Substitutions in an antibody Fv against Porphyra purpurea ycf19

The target is the uncharacterized protein ycf19 from Porphyra purpurea, or possibly one domain of it: MNTLPGTLNLLLGSIANFSEIYLILILLKLSLAWFPTVNWYNEPFCSLNRITDPYLKLFRGSIPPMFGMDMSPMLGIIFLQCLMVIFNNVRLESA

The starting Fv, with each chain numbered sequentially, is: VH: QVQLQESGPGLVKPSQTLSLTCSFSGFSLSSGPYIIGWIRQPSGKGLEWLAYINPFDITDYNPSLKSRLTISKDTSKNQVSLKITSVTAADTAVYFCARAGQGFFYYWGQGTLVTVSS VL: DIQMTQSTSSLSASVGDRVTITCRASQRIDDYLAWYQQKPGKAVKLLIYYADILESGVPSRFSGSGSGTDYTLTISSLQQEDFATYFCQQGGGSSRTFGQGTKLEIK

Modelled complex:
Amino acid sequence: MNTLPGTLNLLLGSIANFSEIYLILILLKLSLAWFPTVNWYNEPFCSLNRITDPYLKLFRGSIPPMFGMDMSPMLGIIFLQCLMVIFNNVRLESA
Amino acid sequence: QVQLQESGPGLVKPSQTLSLTCSFSGFSLSSGPYIIGWIRQPSGKGLEWLAYINPFDITDYNPSLKSRLTISKDTSKNQVSLKITSVTAADTAVYFCARAGQGFFYYWGQGTLVTVSS
Amino acid sequence: DIQMTQSTSSLSASVGDRVTITCRASQRIDDYLAWYQQKPGKAVKLLIYYADILESGVPSRFSGSGSGTDYTLTISSLQQEDFATYFCQQGGGSSRTFGQGTKLEIK
Repeated sequence: MNTLPGTLNLLLGSIANFSEIYLILILLKLSLAWFPTVNWYNEPFCSLNRITDPYLKLFRGSIPPMFGMDMSPMLGIIFLQCLMVIFNNVRLESA
Repeated sequence: QVQLQESGPGLVKPSQTLSLTCSFSGFSLSSGPYIIGWIRQPSGKGLEWLAYINPFDITDYNPSLKSRLTISKDTSKNQVSLKITSVTAADTAVYFCARAGQGFFYYWGQGTLVTVSS
Repeated sequence: DIQMTQSTSSLSASVGDRVTITCRASQRIDDYLAWYQQKPGKAVKLLIYYADILESGVPSRFSGSGSGTDYTLTISSLQQEDFATYFCQQGGGSSRTFGQGTKLEIK
């Protein structure tokens, strides 16, 4: 009994679900950046920052700040959404 | 060109209220979600952050000075104001306003000297 | 409050020298660090934000590096206009604290 196609689809679905959760964490971080009372050194904000920064650092400084904010994380969000679309299309094609 | 200009009384007597105003050119408070902060520099000392105001009128203050500070903005006049109550000689400093974001200060004014003296 | 320490209050250097200015935080600040330049009679100028990103219009001879608690500003080939006082600042906490400043003087 060979379940390789089913195992592959399960892995692709898991990667897509992880990417959706990670996107939610990134959006939460960016929303909190508007609030000057948030202390990024204290929990829970420190943990959120540590989870999201390895990815967001890849995009920092890519575009000039707009409205006093670094808008380069938007490139990171777009890239992640493109990956989710690609992984979902691969699954649909294998069906 | 983004420019900020501080204005203040120059000389203030102890125990009075110091009022400072920051005026802007090259941008309008109504044209975008700008964050404005105040920083001071006492003579021969380093820089000390005082206050922040964000586009939603949420403010944050230096904890050591919080009870004496009030920041407000007037979008129609394109100005942000800072008030410091019950001033002492320790409040003598050059006061700067700055446009801020994500904890950093991107554009600074020239500064205005305020001296607290009888 | 997070204390920012610039161990050197004054540096002397000549035009063309490579200069390094250091800044240490009292706790980990995770790249929430900026460098500023202050000249007498001029507005304070942002040079570097997020520890290593150059602000628009800042010459490429300026660079930032470091992580955790220890950060450096480097000027690769010092120019006449670079003689000023330099401050570090942490921006991730509820209190935005500055270093004491390092004055860069002509030898």

Every structure and every change in binding described here is a prediction, and none has been measured.

The first mutant has phenylalanine in place of heavy Pro55 and is predicted to stabilize the complex. Both residues lie against target Trp34 from CDR-H2, but the aromatic ring offers more nonpolar surface, which may explain the gain. Heavy Val2 also takes over from heavy Tyr34 against target Phe67, while heavy Phe56 and Tyr107 reach target Phe35 and Gly68, respectively. This mutant becomes the baseline.

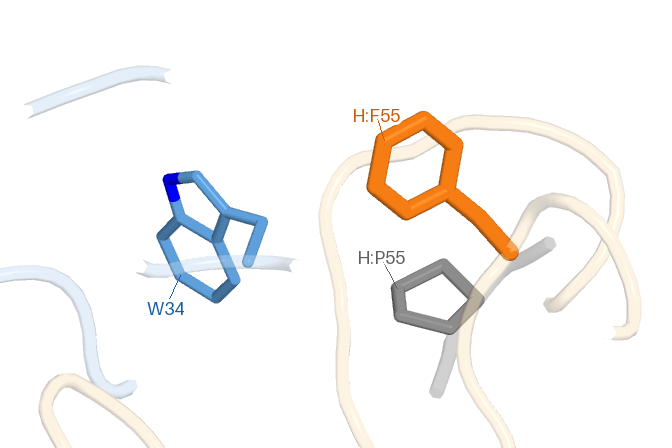
Phenylalanine in place of heavy Pro55 beside target Trp34, with the old side chain gray, the new one orange and the target blue. Here and below, any dashes link polar atoms that lie close in one sampled model; a bond that most other predictions lack is treated as absent in the text.

The next mutant puts tyrosine in place of heavy Ile35, valine in place of heavy Asn54 and tryptophan in place of heavy Tyr107. Predicted affinity falls, and the baseline stands. In CDR-H1, Tyr35 keeps the isoleucine's contact with target Trp34 and adds hydrogen bonds to the target backbone. Valine, however, cannot make the hydrogen bond that Asn54 gives to the Trp34 backbone, and Trp107 loses the tyrosine's hold on target Phe67 and Gly68. Any of the three could contribute to the loss.

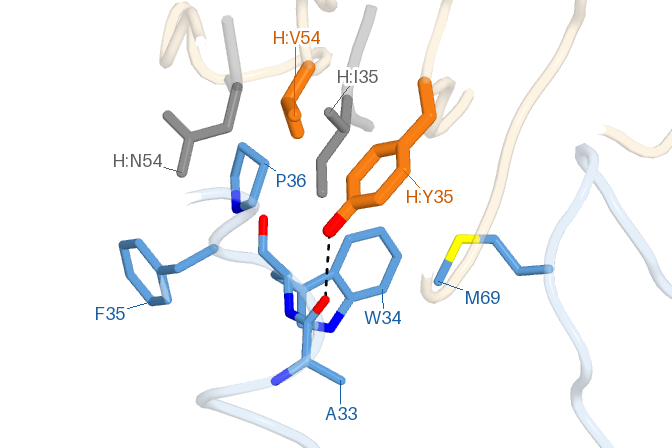
Tyrosine in place of heavy Ile35 and valine in place of heavy Asn54, with target Ala33 through Pro36 and Met69.

Isoleucine in place of heavy Phe56, glycine in place of light Tyr49 and tryptophan in place of light Ser94 leave predicted affinity about the same. Ile56 still meets target Phe35, and Trp94 rests on target Thr37 and Asn39, which serine only grazes. Glycine gives up the tyrosine's contact with target Pro65, though light Ile53 and Glu55 move in. Gains and losses may cancel, and none of the substitutions is kept.

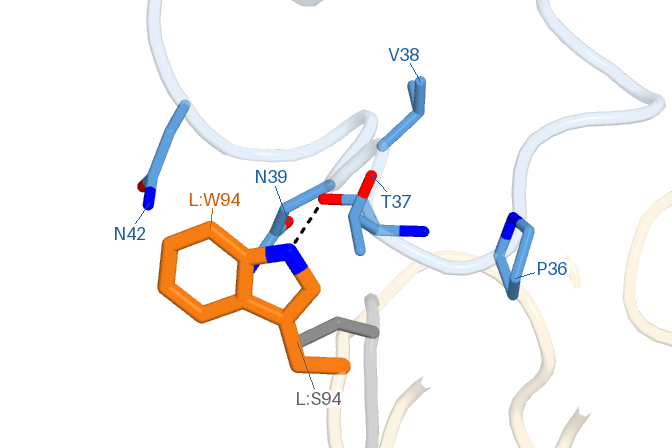
Tryptophan in place of light Ser94, with target Pro36 through Asn39 and Asn42.

With leucine in place of heavy Asp60 and serine in place of light Gly93, the prediction is level with the baseline, which is retained. Leucine touches target Pro36 but not Thr37, whereas aspartate touches both. Serine settles against target Tyr41, but that tyrosine loses its hydrogen bonds to light Gln90 and Gly92 and finds one to the light Ile29 backbone, apparently an even trade.

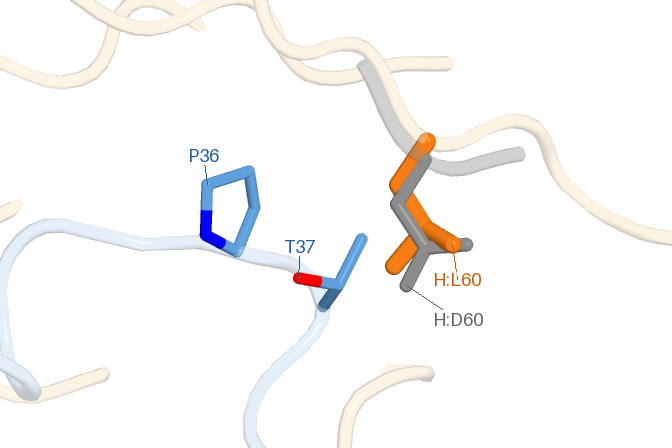
Leucine in place of heavy Asp60, with target Pro36 and Thr37.

Tyrosine in place of heavy Ile35, now on its own, gives a slight predicted loss and is set aside. Isoleucine simply leans on target Trp34, while tyrosine also reaches Pro36 and hydrogen bonds to the backbone of Ala33, Trp34 and Phe35. Yet heavy Tyr52 comes away from target Pro36, and heavy Pro33 from target Met69. The larger ring may disturb the surrounding fit by more than its hydrogen bonds repay.

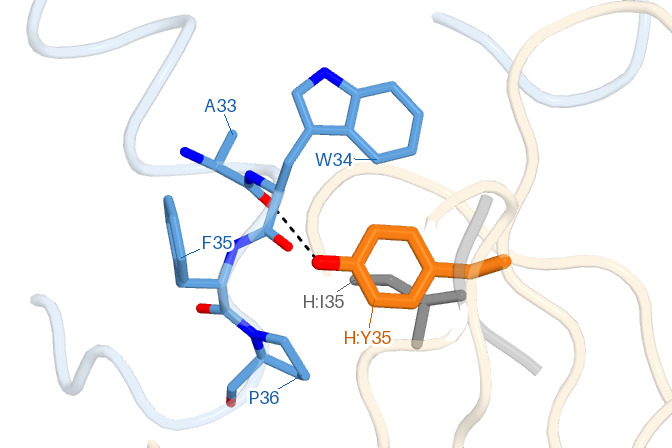
Tyrosine in place of heavy Ile35, with target Ala33, Trp34, Phe35 and Pro36.

A mutant with aspartate in place of heavy Ile58, leucine in place of heavy Asp60 and isoleucine in place of light Gly92 comes out ahead in the prediction. Asp58 preserves the contacts with target Phe35 and Pro36 and adds hydrogen bonds to the side chain and backbone of Thr37. Leu60 covers Pro36 and Thr37 as its predecessor does. In CDR-L3, Ile92 exchanges the glycine's backbone hydrogen bonds for packing against target Trp40 and Tyr41, aromatic residues that suit a nonpolar partner. The credit cannot be divided, and all three substitutions enter the baseline.

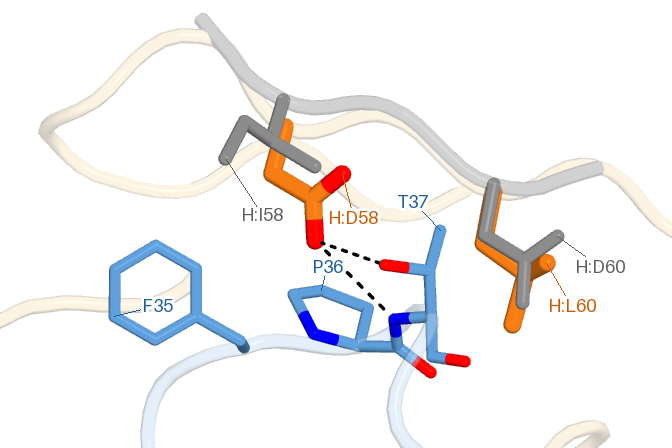
Aspartate in place of heavy Ile58 and leucine in place of heavy Asp60, with target Phe35, Pro36 and Thr37.

Leucine in place of light Glu55 and aspartate in place of light Gly93 bring no appreciable predicted change. The old residues scarcely reach the target, whereas Leu55 sits against target Pro65, and Asp93 meets target Tyr41 and hydrogen bonds to Asn39. The cost of drawing a carboxylate out of water may offset the added contacts. The baseline stays as it is.

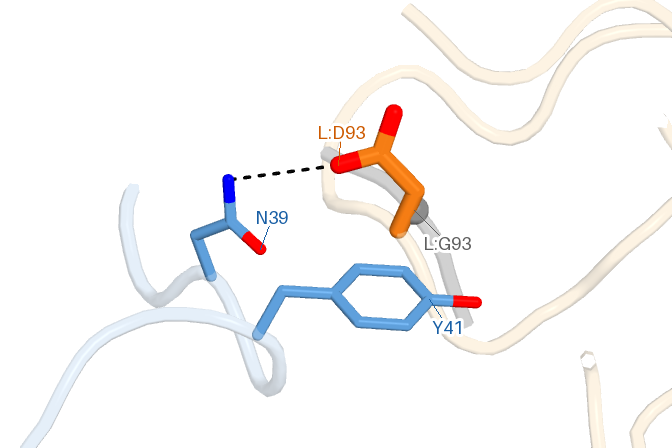
Aspartate in place of light Gly93, with target Asn39 and Tyr41.

When glutamate stands in place of heavy Gly26 and tryptophan in place of heavy Phe55, predicted affinity holds steady, and neither is adopted. Gly26 only brushes target Phe67, and glutamate finds no lasting partner. Trp55 keeps the phenylalanine's contact with target Trp34 but not with Phe35, so a still larger ring seems to offer nothing more.

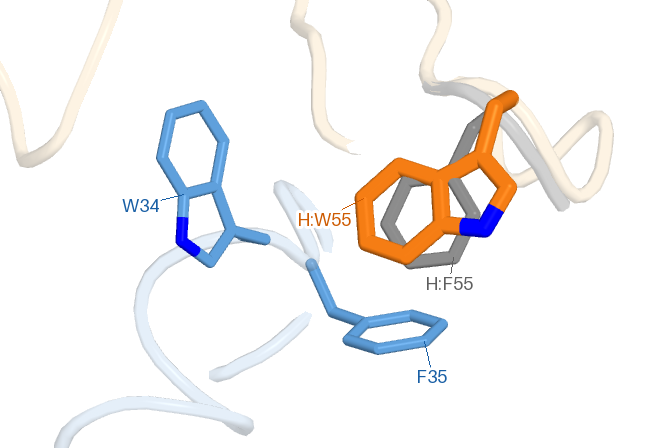
Tryptophan in place of heavy Phe55, with target Trp34 and Phe35.

Isoleucine in place of heavy Asp58, threonine in place of light Ile53 and leucine in place of light Glu55 together tie with the baseline in the prediction and are not retained. The hydrogen bonds from position 58 to target Thr37 disappear, and the smaller threonine largely withdraws from target Arg60 and Gly61. Leu55 gains contact with target Pro65, which may compensate. In this combination, at least, the aspartate appears dispensable.

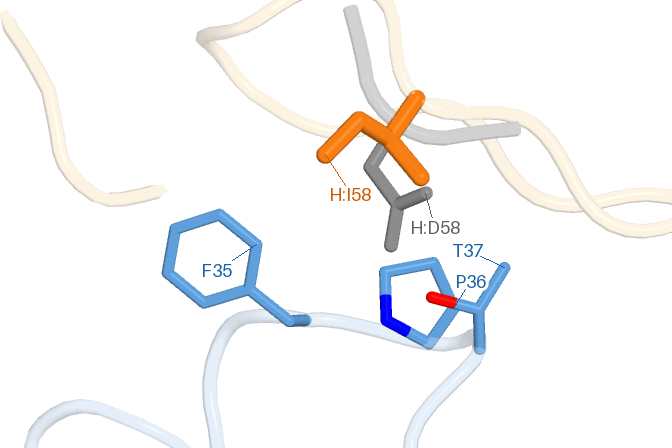
Isoleucine in place of heavy Asp58, with target Phe35, Pro36 and Thr37.

Serine in place of heavy Tyr107 is predicted to destabilize the complex. The CDR-H3 tyrosine lies against target Phe67 and Gly68, while the short serine makes no stable contact. Heavy Arg99 also loses its hydrogen bond to the Phe67 backbone, and heavy Tyr106 shifts from target Pro65 to Phe67 and Met69. Since tryptophan also loses contact here, the site seems to favor the particular shape of tyrosine, which stays in the baseline.

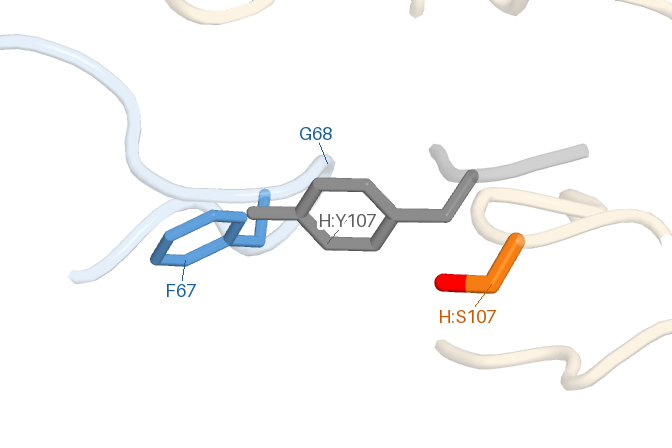
Serine in place of heavy Tyr107, with target Phe67 and Gly68.

Serine in place of heavy Gly26 is neutral in the prediction and is not carried forward. Like glycine, it only skims target Phe67, although heavy Tyr107 gains a hydrogen bond to that residue's backbone. Together with the glutamate mutant, this suggests that position 26 is too peripheral to matter much.

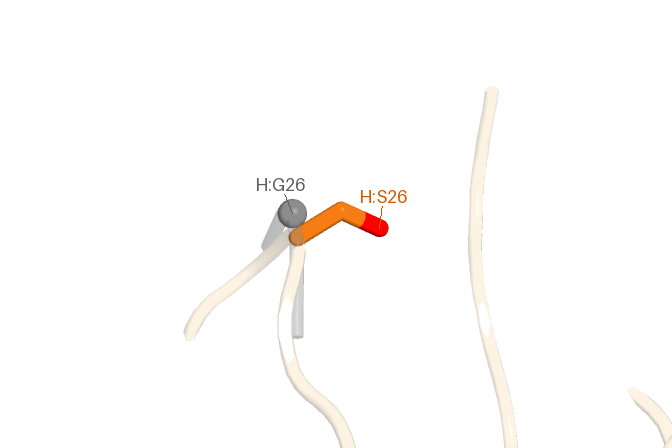
Serine in place of heavy Gly26, with no target residue near enough to be drawn.

Pairing leucine in place of heavy Phe56 with aspartate in place of light Gly93 yields neither a predicted gain nor a loss, so the baseline holds. Leucine takes over the ring's contact with target Phe35, as isoleucine does in an earlier mutant, suggesting that an aromatic residue is unnecessary. Asp93 makes firmer contact with target Tyr41 than glycine does, but its neighbor, light Ile92, parts from target Trp40.

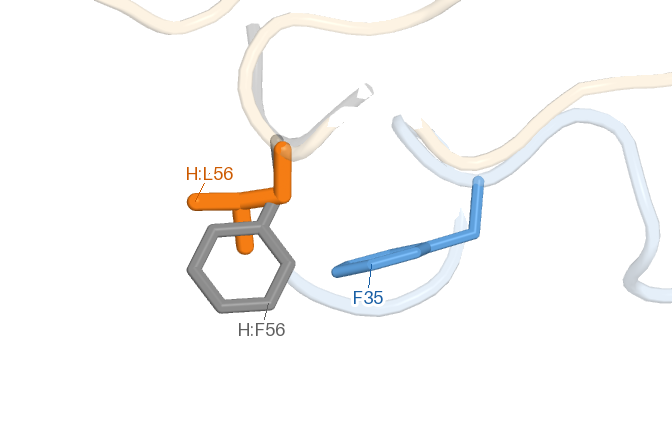
Leucine in place of heavy Phe56, with target Phe35.

With leucine in place of both heavy Phe56 and light Glu55, predicted affinity rises slightly. Heavy Leu56 maintains the contact with target Phe35. In CDR-L2, light Leu55 lays a nonpolar side chain against target Pro65, which the charged glutamate hardly touches. That is a plausible benefit, but each leucine also occurs in neutral mutants and neither is tested alone. Both join the baseline.

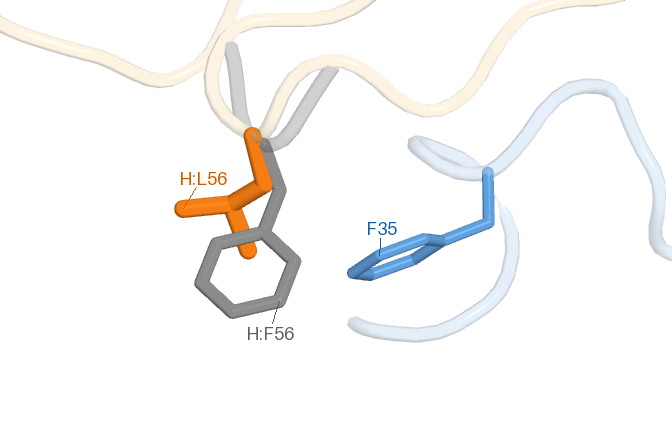
Leucine in place of heavy Phe56, beside target Phe35.

A mutant carrying phenylalanine in place of heavy Ile35, isoleucine in place of heavy Asp58 and alanine in place of light Leu55 comes out behind in the prediction. The new ring adds target Phe35 to the existing Trp34 and Pro36 contacts, but heavy Tyr52 and Asn54 separate from Pro36, recalling the disturbance seen with tyrosine at position 35. Ile58 forfeits the hydrogen bonds to target Thr37, and alanine falls short of target Pro65. The loss may be shared among them, and the baseline is kept.

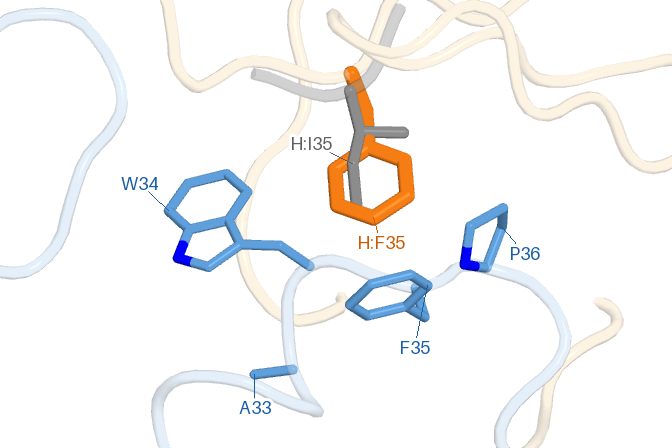
Phenylalanine in place of heavy Ile35, with target Ala33, Trp34, Phe35 and Pro36.

The best design of the series thus carries heavy Phe55, Leu56, Asp58 and Leu60 with light Leu55 and Ile92. It comes out far ahead of the starting Fv in the prediction, and its interface is modeled with moderate confidence.

Its sequence is: VH: QVQLQESGPGLVKPSQTLSLTCSFSGFSLSSGPYIIGWIRQPSGKGLEWLAYINFLDDTLYNPSLKSRLTISKDTSKNQVSLKITSVTAADTAVYFCARAGQGFFYYWGQGTLVTVSS VL: DIQMTQSTSSLSASVGDRVTITCRASQRIDDYLAWYQQKPGKAVKLLIYYADILLSGVPSRFSGSGSGTDYTLTISSLQQEDFATYFCQQGIGSSRTFGQGTKLEIK

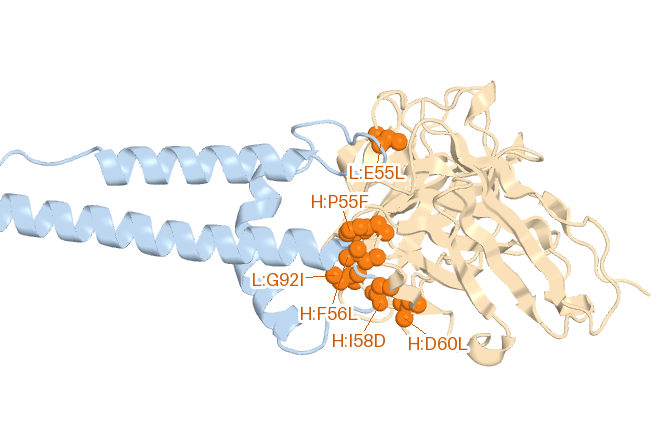
The whole final complex, with the target pale blue, the binder pale orange and the side chains that differ from the start as orange spheres.

Against this target, the predictions favor fitted nonpolar contacts on three patches, supported by hydrogen bonds. At target Trp34 through Thr37, they favor heavy Ile35, a nonpolar side chain at heavy 56, and hydrogen bonding from heavy Asn54 and Asp58 with Leu60 alongside, although the aspartate is replaceable in one setting. Phenylalanine is preferred to proline at heavy 55, but it has no steady target contact in the final model, so packing does not fully explain that preference. At target Trp40 and Tyr41, the favored combination supplies a branched nonpolar residue, light Ile92. The target loop from Pro65 to Gly68 is met by light Tyr49 and Leu55 and by heavy Arg99, Tyr106 and Tyr107, with the clearest evidence for Tyr107.

The predictions argue against shrinking heavy Tyr107 to serine or placing an aromatic ring at heavy 35, even one that adds hydrogen bonds. They show little to gain from the substitutions tried at heavy 26 or light 93.